The target is an aspartate racemase from Alteromonadales, possibly a single domain of the protein. The site is made mostly of helices and loops, and offers both charged side chains and nonpolar patches.

Target sequence: MRTRNTINFIIDKYKAAGATSIIPCNSVRFVSDFIGELPERWESYDRDKLIKAVREICELGVTKGKLKRKREKNSKGYIYLIIS

Starting antibody Fv: VH: EVQLQESGPSLVKPSQTLSLTCSVTGDSLKSLSLSWIRKFPGNKLEYMGYIFNESSIEYHPSLKSRISITRDTSKNQYYLQLNSVTTEDTATYYCARWMFDYWGQGTSVTVSS VL: DIVLTQSPATLSVTPGDSVSLSCRASQSIYHFLHWYQQKSHESPRLLIKYASGQHSGIPSRFSGSGSGTDFTLSINSVETEDFGMYFCQQAIDDFTTFGGGTKLEIK

A model of the two together, with the target as the first chain:
Amino acid sequence: MRTRNTINFIIDKYKAAGATSIIPCNSVRFVSDFIGELPERWESYDRDKLIKAVREICELGVTKGKLKRKREKNSKGYIYLIIS
Amino acid sequence: EVQLQESGPSLVKPSQTLSLTCSVTGDSLKSLSLSWIRKFPGNKLEYMGYIFNESSIEYHPSLKSRISITRDTSKNQYYLQLNSVTTEDTATYYCARWMFDYWGQGTSVTVSS
Amino acid sequence: DIVLTQSPATLSVTPGDSVSLSCRASQSIYHFLHWYQQKSHESPRLLIKYASGQHSGIPSRFSGSGSGTDFTLSINSVETEDFGMYFCQQAIDDFTTFGGGTKLEIK
């Protein structure tokens, strides 16, 4: 699966589940349920690598206008709002 | 379709180790994440922890000193060990996928002398 | 520590009634709240995900609403198979927690 398709795929998984935002720090358990549908290298990621990969996908989603970044006050990073 | 089933002893003595197995059948290799949850008498649910892979296991802080979650992918089995049990560990134990859309049937464990 | 408080603890109704079950979080969890049903001698069943997203195969009479700290599960026209326990769950972090439950019972 190419990076562009991966962005859309992950965002669509969240939307289909009813989510209106993505927080990479709590994404591990959600993404793990469909990890086998992602590029094979994702299956070898540890928790921190998986979070980083989701964060990178979210930043690309912002660049492509599919997500909007919302600033967090604490050290947990951004919340990414899904643009309908 | 994924099916989950818990197995293990129904009675364990205080100070012993509780050992449970979750057997996965169906399209099990697509689900790499498995959680353990327990329900106490009085209908209170407690999340215990999960395993994504051998490098990514998370335990609830209240259990961290005495819990172990492991797996054997060749057998499609996941394991829970809870050390040094007391009567307060009496509960029904479930395994479940993340999003908790698939749960096992539950296994009732009593900790008693 | 995020505490979820469900109310009422017990709700006695007649089939056909419409009801609302409350779940309140001790701090904002945005929309990261899920609802489950558990009948006697059965495993929990996922009903609603992310506060308002209906899970596949769940009857349309179940709906969820709310965000932040105040959440509601609504059952429009309760059916006899709906009696049992209902739990909310916060999933904003790895230490997911559950509410104490609401028992829906026949009047």
């Amino acid at each position: 699966m190419r990076t562009r398709n991966t962005i859309n795929f992950i965002i669509d998984k969240y939307k289909a589940a009813g989510a209106t935002s993505i927080i990479p720090c709590n994404s591990v358990r959600f993404v793990s349920d469909f990890i086998g549908e992602l590029p094979e290298r994702w299956e070898s990621y540890d928790r921190d690598k998986l979070i980083k990969a989701v964060r990178e996908i979210c930043e690309l989603g912002v660049t492509k206008g599919k997500l909007k970044r919302k600033r967090e006050k604490n050290s947990k990073g951004y919340i990414y709002l899904i643009i309908s | 379709e994924v099916q989950l089933q818990e197995s293990g002893p129904s009675l364990v003595k205080p100070s012993q180790t509780l050992s449970l197995t979750c057997s996965v059948t169906g399209d099990s290799l697509k689900s790499l994440s498995l959680s353990w949850i327990r329900k106490f008498p009085g209908n209170k649910l407690e999340y215990m922890g999960y395993i994504f892979n051998e490098s990514s296991i998370e335990y609830h802080p209240s259990l961290k000193s005495r819990i172990s979650i492991t797996r054997d992918t060749s057998k499609n089995q996941y394991y829970l060990q809870l050390n040094s049990v007391t009567t307060e560990d009496t509960a029904t134990y479930y395994c479940a996928r993340w999003m908790f859309d698939y749960w096992g049937q539950g296994t009732s464990v009593t900790v008693s002398s | 520590d995020i505490v979820l408080t469900q109310s009422p603890a017990t709700l006695s109704v007649t089939p056909g009634d419409s009801v609302s079950l409350s779940c309140r979080a001790s701090q904002s969890i945005y929309h990261f709240l899920h609802w489950y049903q558990q009948k006697s001698h059965e495993s929990p069943r996922l009903l609603i995900k992310y506060a308002s997203g209906q899970h596949s195969g769940i009857p349309s009479r179940f709906s969820g609403s709310g965000s932040g700290t105040d959440f509601t599960l609504s059952i429009n026209s309760v059916e006899t198979e709906d009696f049992g326990m209902y739990f909310c769950q916060q999933a904003i972090d790895d230490f997911t927690t559950f509410g104490g439950g609401t028992k829906l019972e026949i009047k």

H: and L: mark heavy- and light-chain residues, numbered sequentially along each chain; target residues have no prefix. All structures and outcomes here come from computation, not experiment.

Round 1 makes the replacement L:D94E in CDR-L3, where the aspartate forms salt bridges with R29 and R47 and a backbone hydrogen bond to R29. The calculation favors the change, making this the current lead. Glutamate gives up the R29 salt bridge, keeps the other bonds and adds packing against R47. Its extra methylene probably lets it lie along that arginine while still pairing charges.

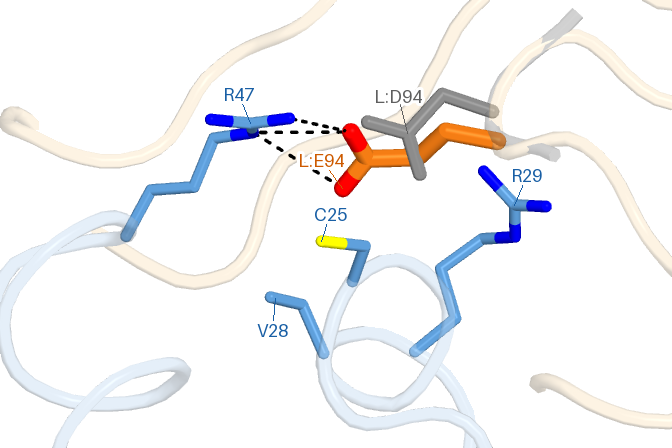
L:D94E near C25, V28, R29 and R47, with the old side chain gray, the new one orange and target residues blue. In every panel, a dashed line is a polar contact in that particular model; the text counts only contacts that most of the models share.

Round 2 tries H:E58L in CDR-H2, where the glutamate rests against R47 and forms a salt bridge with it. Predicted binding is about the same, and the current lead stays. Leucine makes no lasting target contact, so this salt bridge appears dispensable, perhaps because L:E94 also pairs with R47.

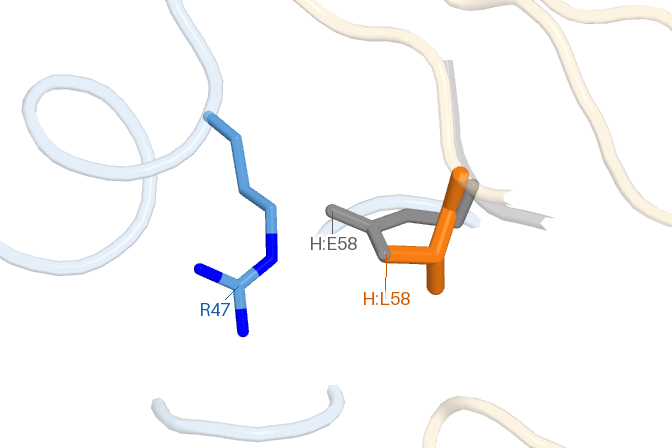
H:E58L beside R47.

Round 3 combines H:S31Y, H:S55Y and L:K49M. H:S31 grazes S32 and I35, H:S55 lies against D46, and L:K49 against A17. The calculation is indifferent, and the set is dropped. H:Y31 packs against I35, G36 and E43 and hydrogen-bonds to E43, while the other two keep their partners. The added contact brings no net gain.

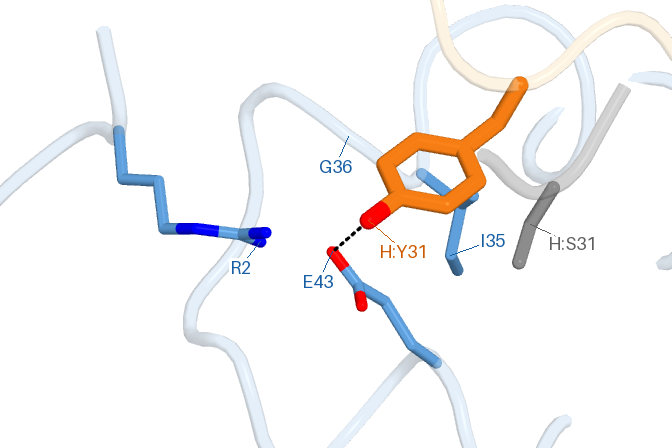
H:S31Y with R2, I35, G36 and E43.

Round 4 tests H:S33H in CDR-H1, where the serine hydrogen-bonds to S32. The replacement is predicted to diminish binding and is set aside. Histidine presses against R29 instead, and H:K30 gains contact with E43, but H:Y47 loses its hydrogen bond to R29 and H:Y50 its packing there. The ring likely crowds the arginine away from these tyrosines.

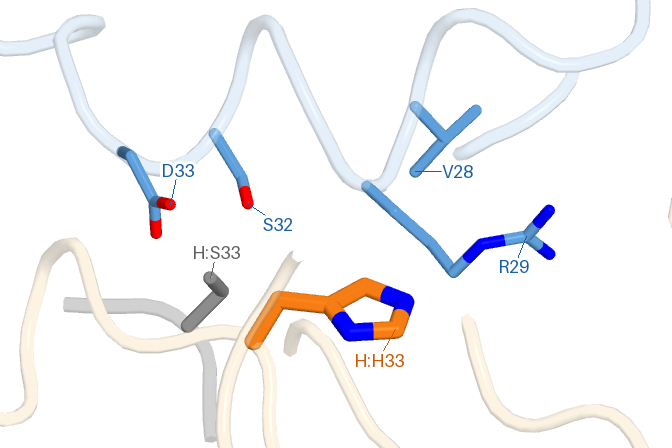
H:S33H among V28, R29, S32 and D33.

Round 5 brings H:F52W, L:Y30I and L:D93G. H:F52 sits against S32, I35 and L50, L:Y30 hydrogen-bonds to E72 and leans on I79, and L:D93 only brushes R29. The combination is strongly disfavored by the calculation and discarded. Tryptophan adds V28 to the phenylalanine's partners, isoleucine scarcely reaches the target, and glycine still brushes R29. R47 loses both its packing with H:E58 and its salt bridge with L:E94. That disruption may matter, but no single replacement can be blamed.

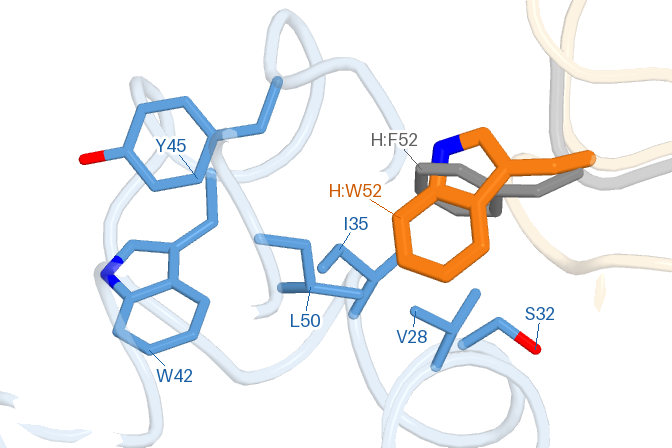
H:F52W with V28, S32, I35, W42, Y45 and L50.

Round 6 introduces H:Y50L, H:R97P and L:F32M. H:Y50 covers V28 and R29, H:R97 just reaches D33, and L:F32 rests on I23. Predicted binding is greatly diminished, so the current lead stands. The complex cannot be modelled with confidence, leaving no new contacts to interpret. Losing the aromatic rings or constraining CDR-H3 with proline could each contribute.

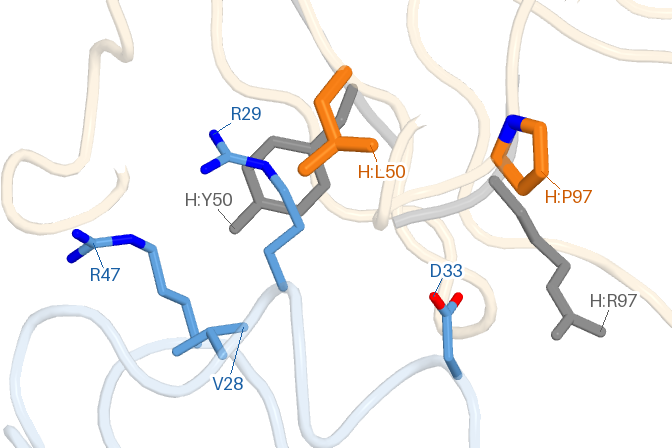
H:Y50L and H:R97P near V28, R29, D33 and R47.

Round 7 makes H:S31T, at the serine that lightly touches S32 and I35. The calculation shows no real preference, and serine stays. Threonine packs against I35 and E43, and H:R97 gains a salt bridge with D33. As in round 3, more contact here does not translate into an advantage.

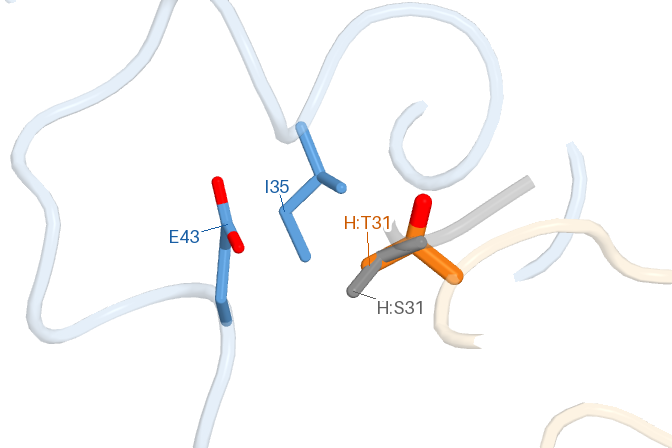
H:S31T beside I35 and E43.

Round 8 tries H:F52T, replacing the ring that contacts S32, I35 and L50. This is disfavored by the calculation and not kept. Threonine reaches only S32, and H:S33 loses its hydrogen bond to that residue. The short polar side chain probably leaves the hydrophobic patch of I35 and L50 uncovered.

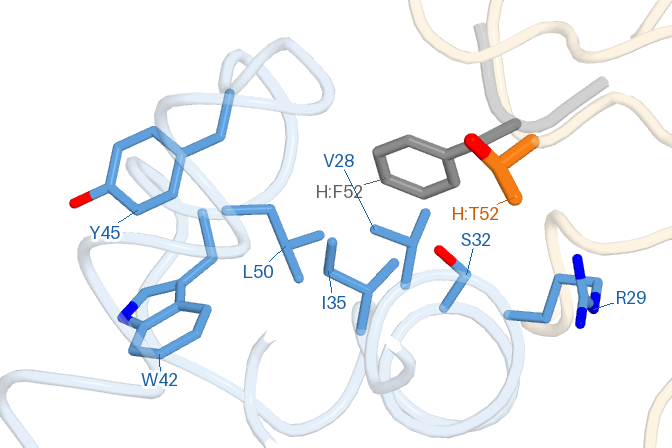
H:F52T with V28, R29, S32, I35, W42, Y45 and L50.

Round 9 tests L:H31N in CDR-L1. The histidine lies along A19, T20 and S21, hydrogen-bonding to S21 and the T20 backbone. The replacement is predicted to boost binding and enters the current lead. Asparagine packs against T20 and hydrogen-bonds to it and to the G18 backbone. A compact amide may fit this loop's polar groups better than a ring does. Elsewhere, H:L32 gains contact with I35 and H:R97 pairs with D33.

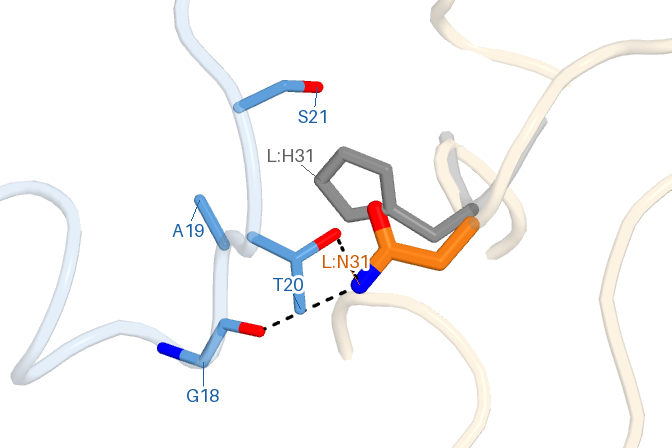
L:H31N against G18, A19, T20 and S21.

Round 10 combines H:S56A, H:E58F and H:W98G. H:S56 touches R47 and hydrogen-bonds to its backbone, H:E58 packs and pairs with R47, and H:W98 lies on F30 and D33. The calculation favors the trio, which is carried forward. Alanine packs against D46 and R47, while phenylalanine and glycine make only glancing contact. H:N53 gains a hydrogen bond to the E43 backbone, H:S55 meets D46 and H:M99 meets R29, though the H:R97 salt bridge goes. Removing bulk may let the loops settle differently, but the individual effects are unresolved.

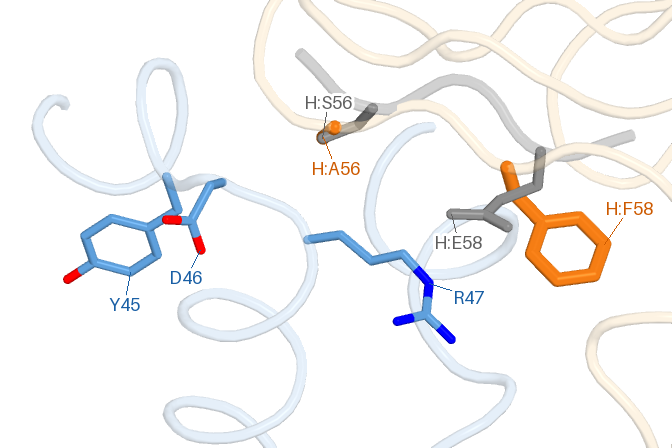
H:S56A and H:E58F near Y45, D46 and R47.

Round 11 makes H:E54S, L:G53T and L:I92Y. The first two positions have no persistent target contact; L:I92 rests on I23 and hydrogen-bonds to N26 through its backbone. Together they are predicted to boost binding, giving a new current lead. H:S54 remains out of contact, L:T53 packs against A17 and G18, and L:Y92 keeps the isoleucine's interactions. H:F52 now reaches D46 as H:S55 leaves it, and H:R97 again pairs with D33. The threonine's packing could help, as could one less negative charge near this acidic region; neither is tested alone.

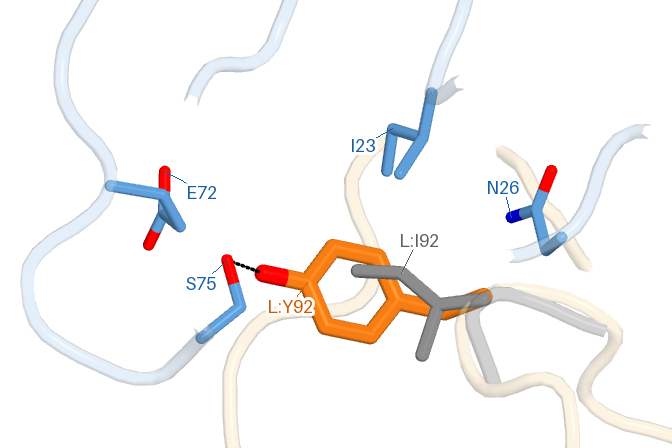
L:I92Y with I23, N26, E72 and S75.

Round 12 tries H:S31K, H:N53S and L:Q27T. H:S31 skims S32, H:N53 hydrogen-bonds to the backbones of E43 and Y45, and L:Q27 brushes N74. Predicted binding holds level, and the set is not adopted. Lysine packs against E43 and takes over those backbone bonds, while H:S53 keeps only faint contact and L:T27 none. Gain and loss may simply cancel.

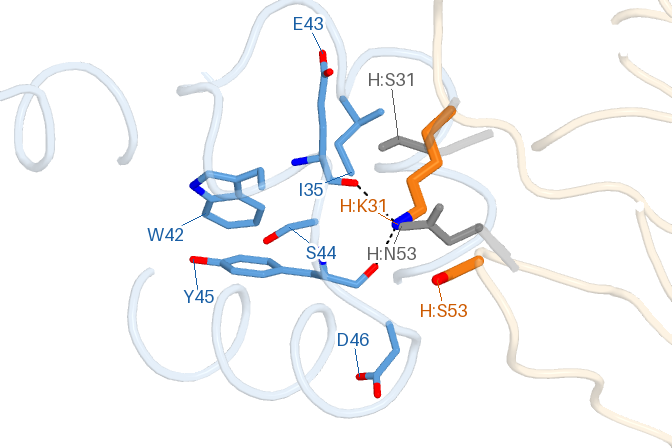
H:S31K and H:N53S with I35 and the stretch from W42 to D46.

Round 13 brings H:S31R, H:M99T and L:D93S. H:S31 grazes S32, H:M99 lies on R29 and F30 with a backbone hydrogen bond to D33, and L:D93 lightly touches N26 and R29. The calculation rates this about even with the current lead, which remains. Arginine packs against D33, and L:S93 stays marginal. Threonine keeps F30 and the backbone bond but trades R29 for packing and another hydrogen bond with D33, apparently an even exchange.

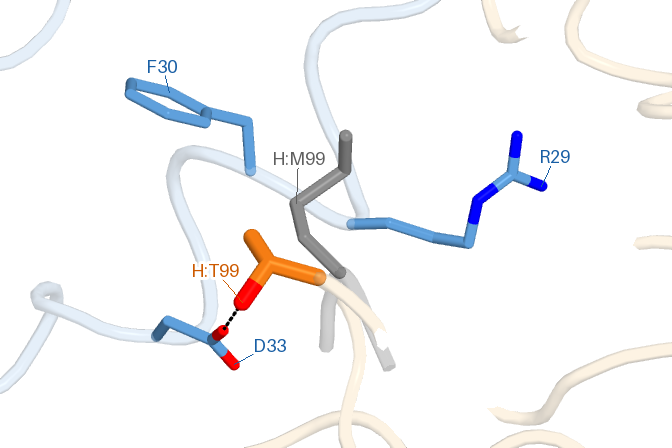
H:M99T beside R29, F30 and D33.

Round 14 combines H:R97A, H:G98E and L:F32S. H:R97 forms a salt bridge with D33, H:G98 skirts R29, S32 and D33, and L:F32 rests on I23. Predicted binding hardly moves, and none is retained. Alanine and serine lose touch with the target, while glutamate lies against D33. H:S31 and H:L32 gain hydrogen bonds with S32, L:Y30 reaches L81, and H:D101 no longer sits near the like charge of D33. These shifts may offset the losses, which also include H:F100 on R29 and L:T53 on G18.

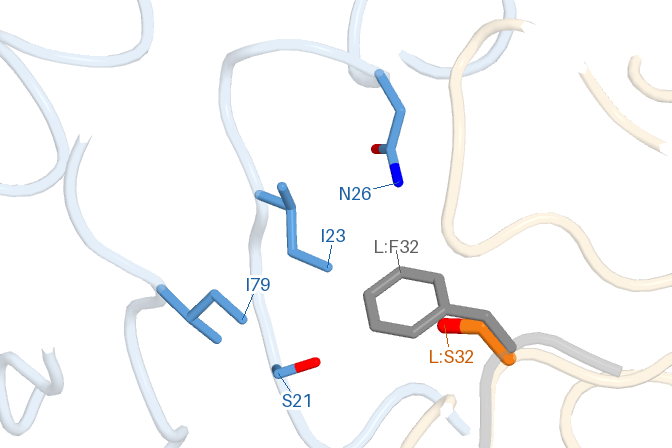
L:F32S near S21, I23, N26 and I79.

Round 15 tests L:Y30F, where the tyrosine packs against E72 and I79 and hydrogen-bonds to E72. The calculation is neutral, so tyrosine stays. Phenylalanine preserves the packing without the hydrogen bond, suggesting that the hydroxyl adds little.

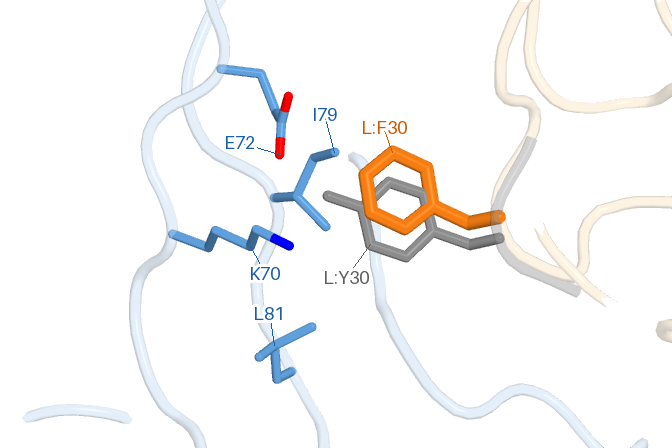
L:Y30F with K70, E72, I79 and L81.

The best design is the lead from round 11, carrying H:E54S, H:S56A, H:E58F, H:W98G, L:H31N, L:G53T, L:I92Y and L:D94E. It is strongly favored over the start by the calculation, and its interface is modelled with confidence.

Final antibody Fv: VH: EVQLQESGPSLVKPSQTLSLTCSVTGDSLKSLSLSWIRKFPGNKLEYMGYIFNSSAIFYHPSLKSRISITRDTSKNQYYLQLNSVTTEDTATYYCARGMFDYWGQGTSVTVSS VL: DIVLTQSPATLSVTPGDSVSLSCRASQSIYNFLHWYQQKSHESPRLLIKYASTQHSGIPSRFSGSGSGTDFTLSINSVETEDFGMYFCQQAYDEFTTFGGGTKLEIK

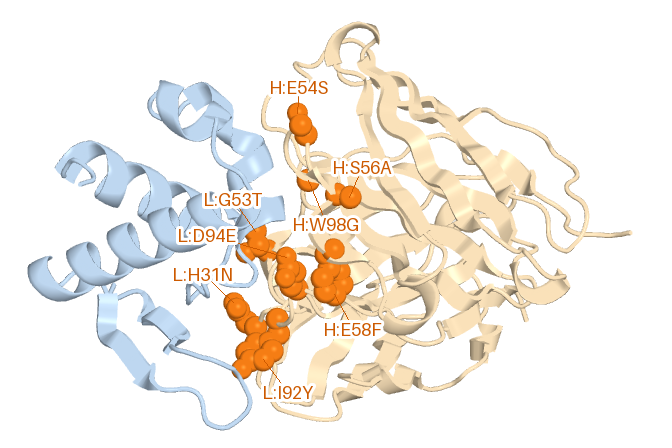
The whole final complex, with the target pale blue, the binder pale orange and side chains that differ from the start as orange spheres.

The predictions favor a binder that surrounds R29 with H:Y47, H:Y50 and a small residue at H:33, and pairs R47 with glutamate at L:94. They favor a large hydrophobic ring, phenylalanine, at H:52 over I35 and L50, and asparagine at L:31 against G18 and T20. Either tyrosine or phenylalanine suits L:30 over E72 and I79. Small residues at H:54, H:56 and H:98, threonine at L:53 and aromatics at H:58 and L:92 are supported only in combination.

Extra contacts from H:31 bring no predicted gain, and the salt bridges from H:58 and H:97 appear expendable. The calculations argue against histidine at H:33 and threonine at H:52, and counsel caution with changes that disturb the tyrosines around R29 or separate L:E94 from R47.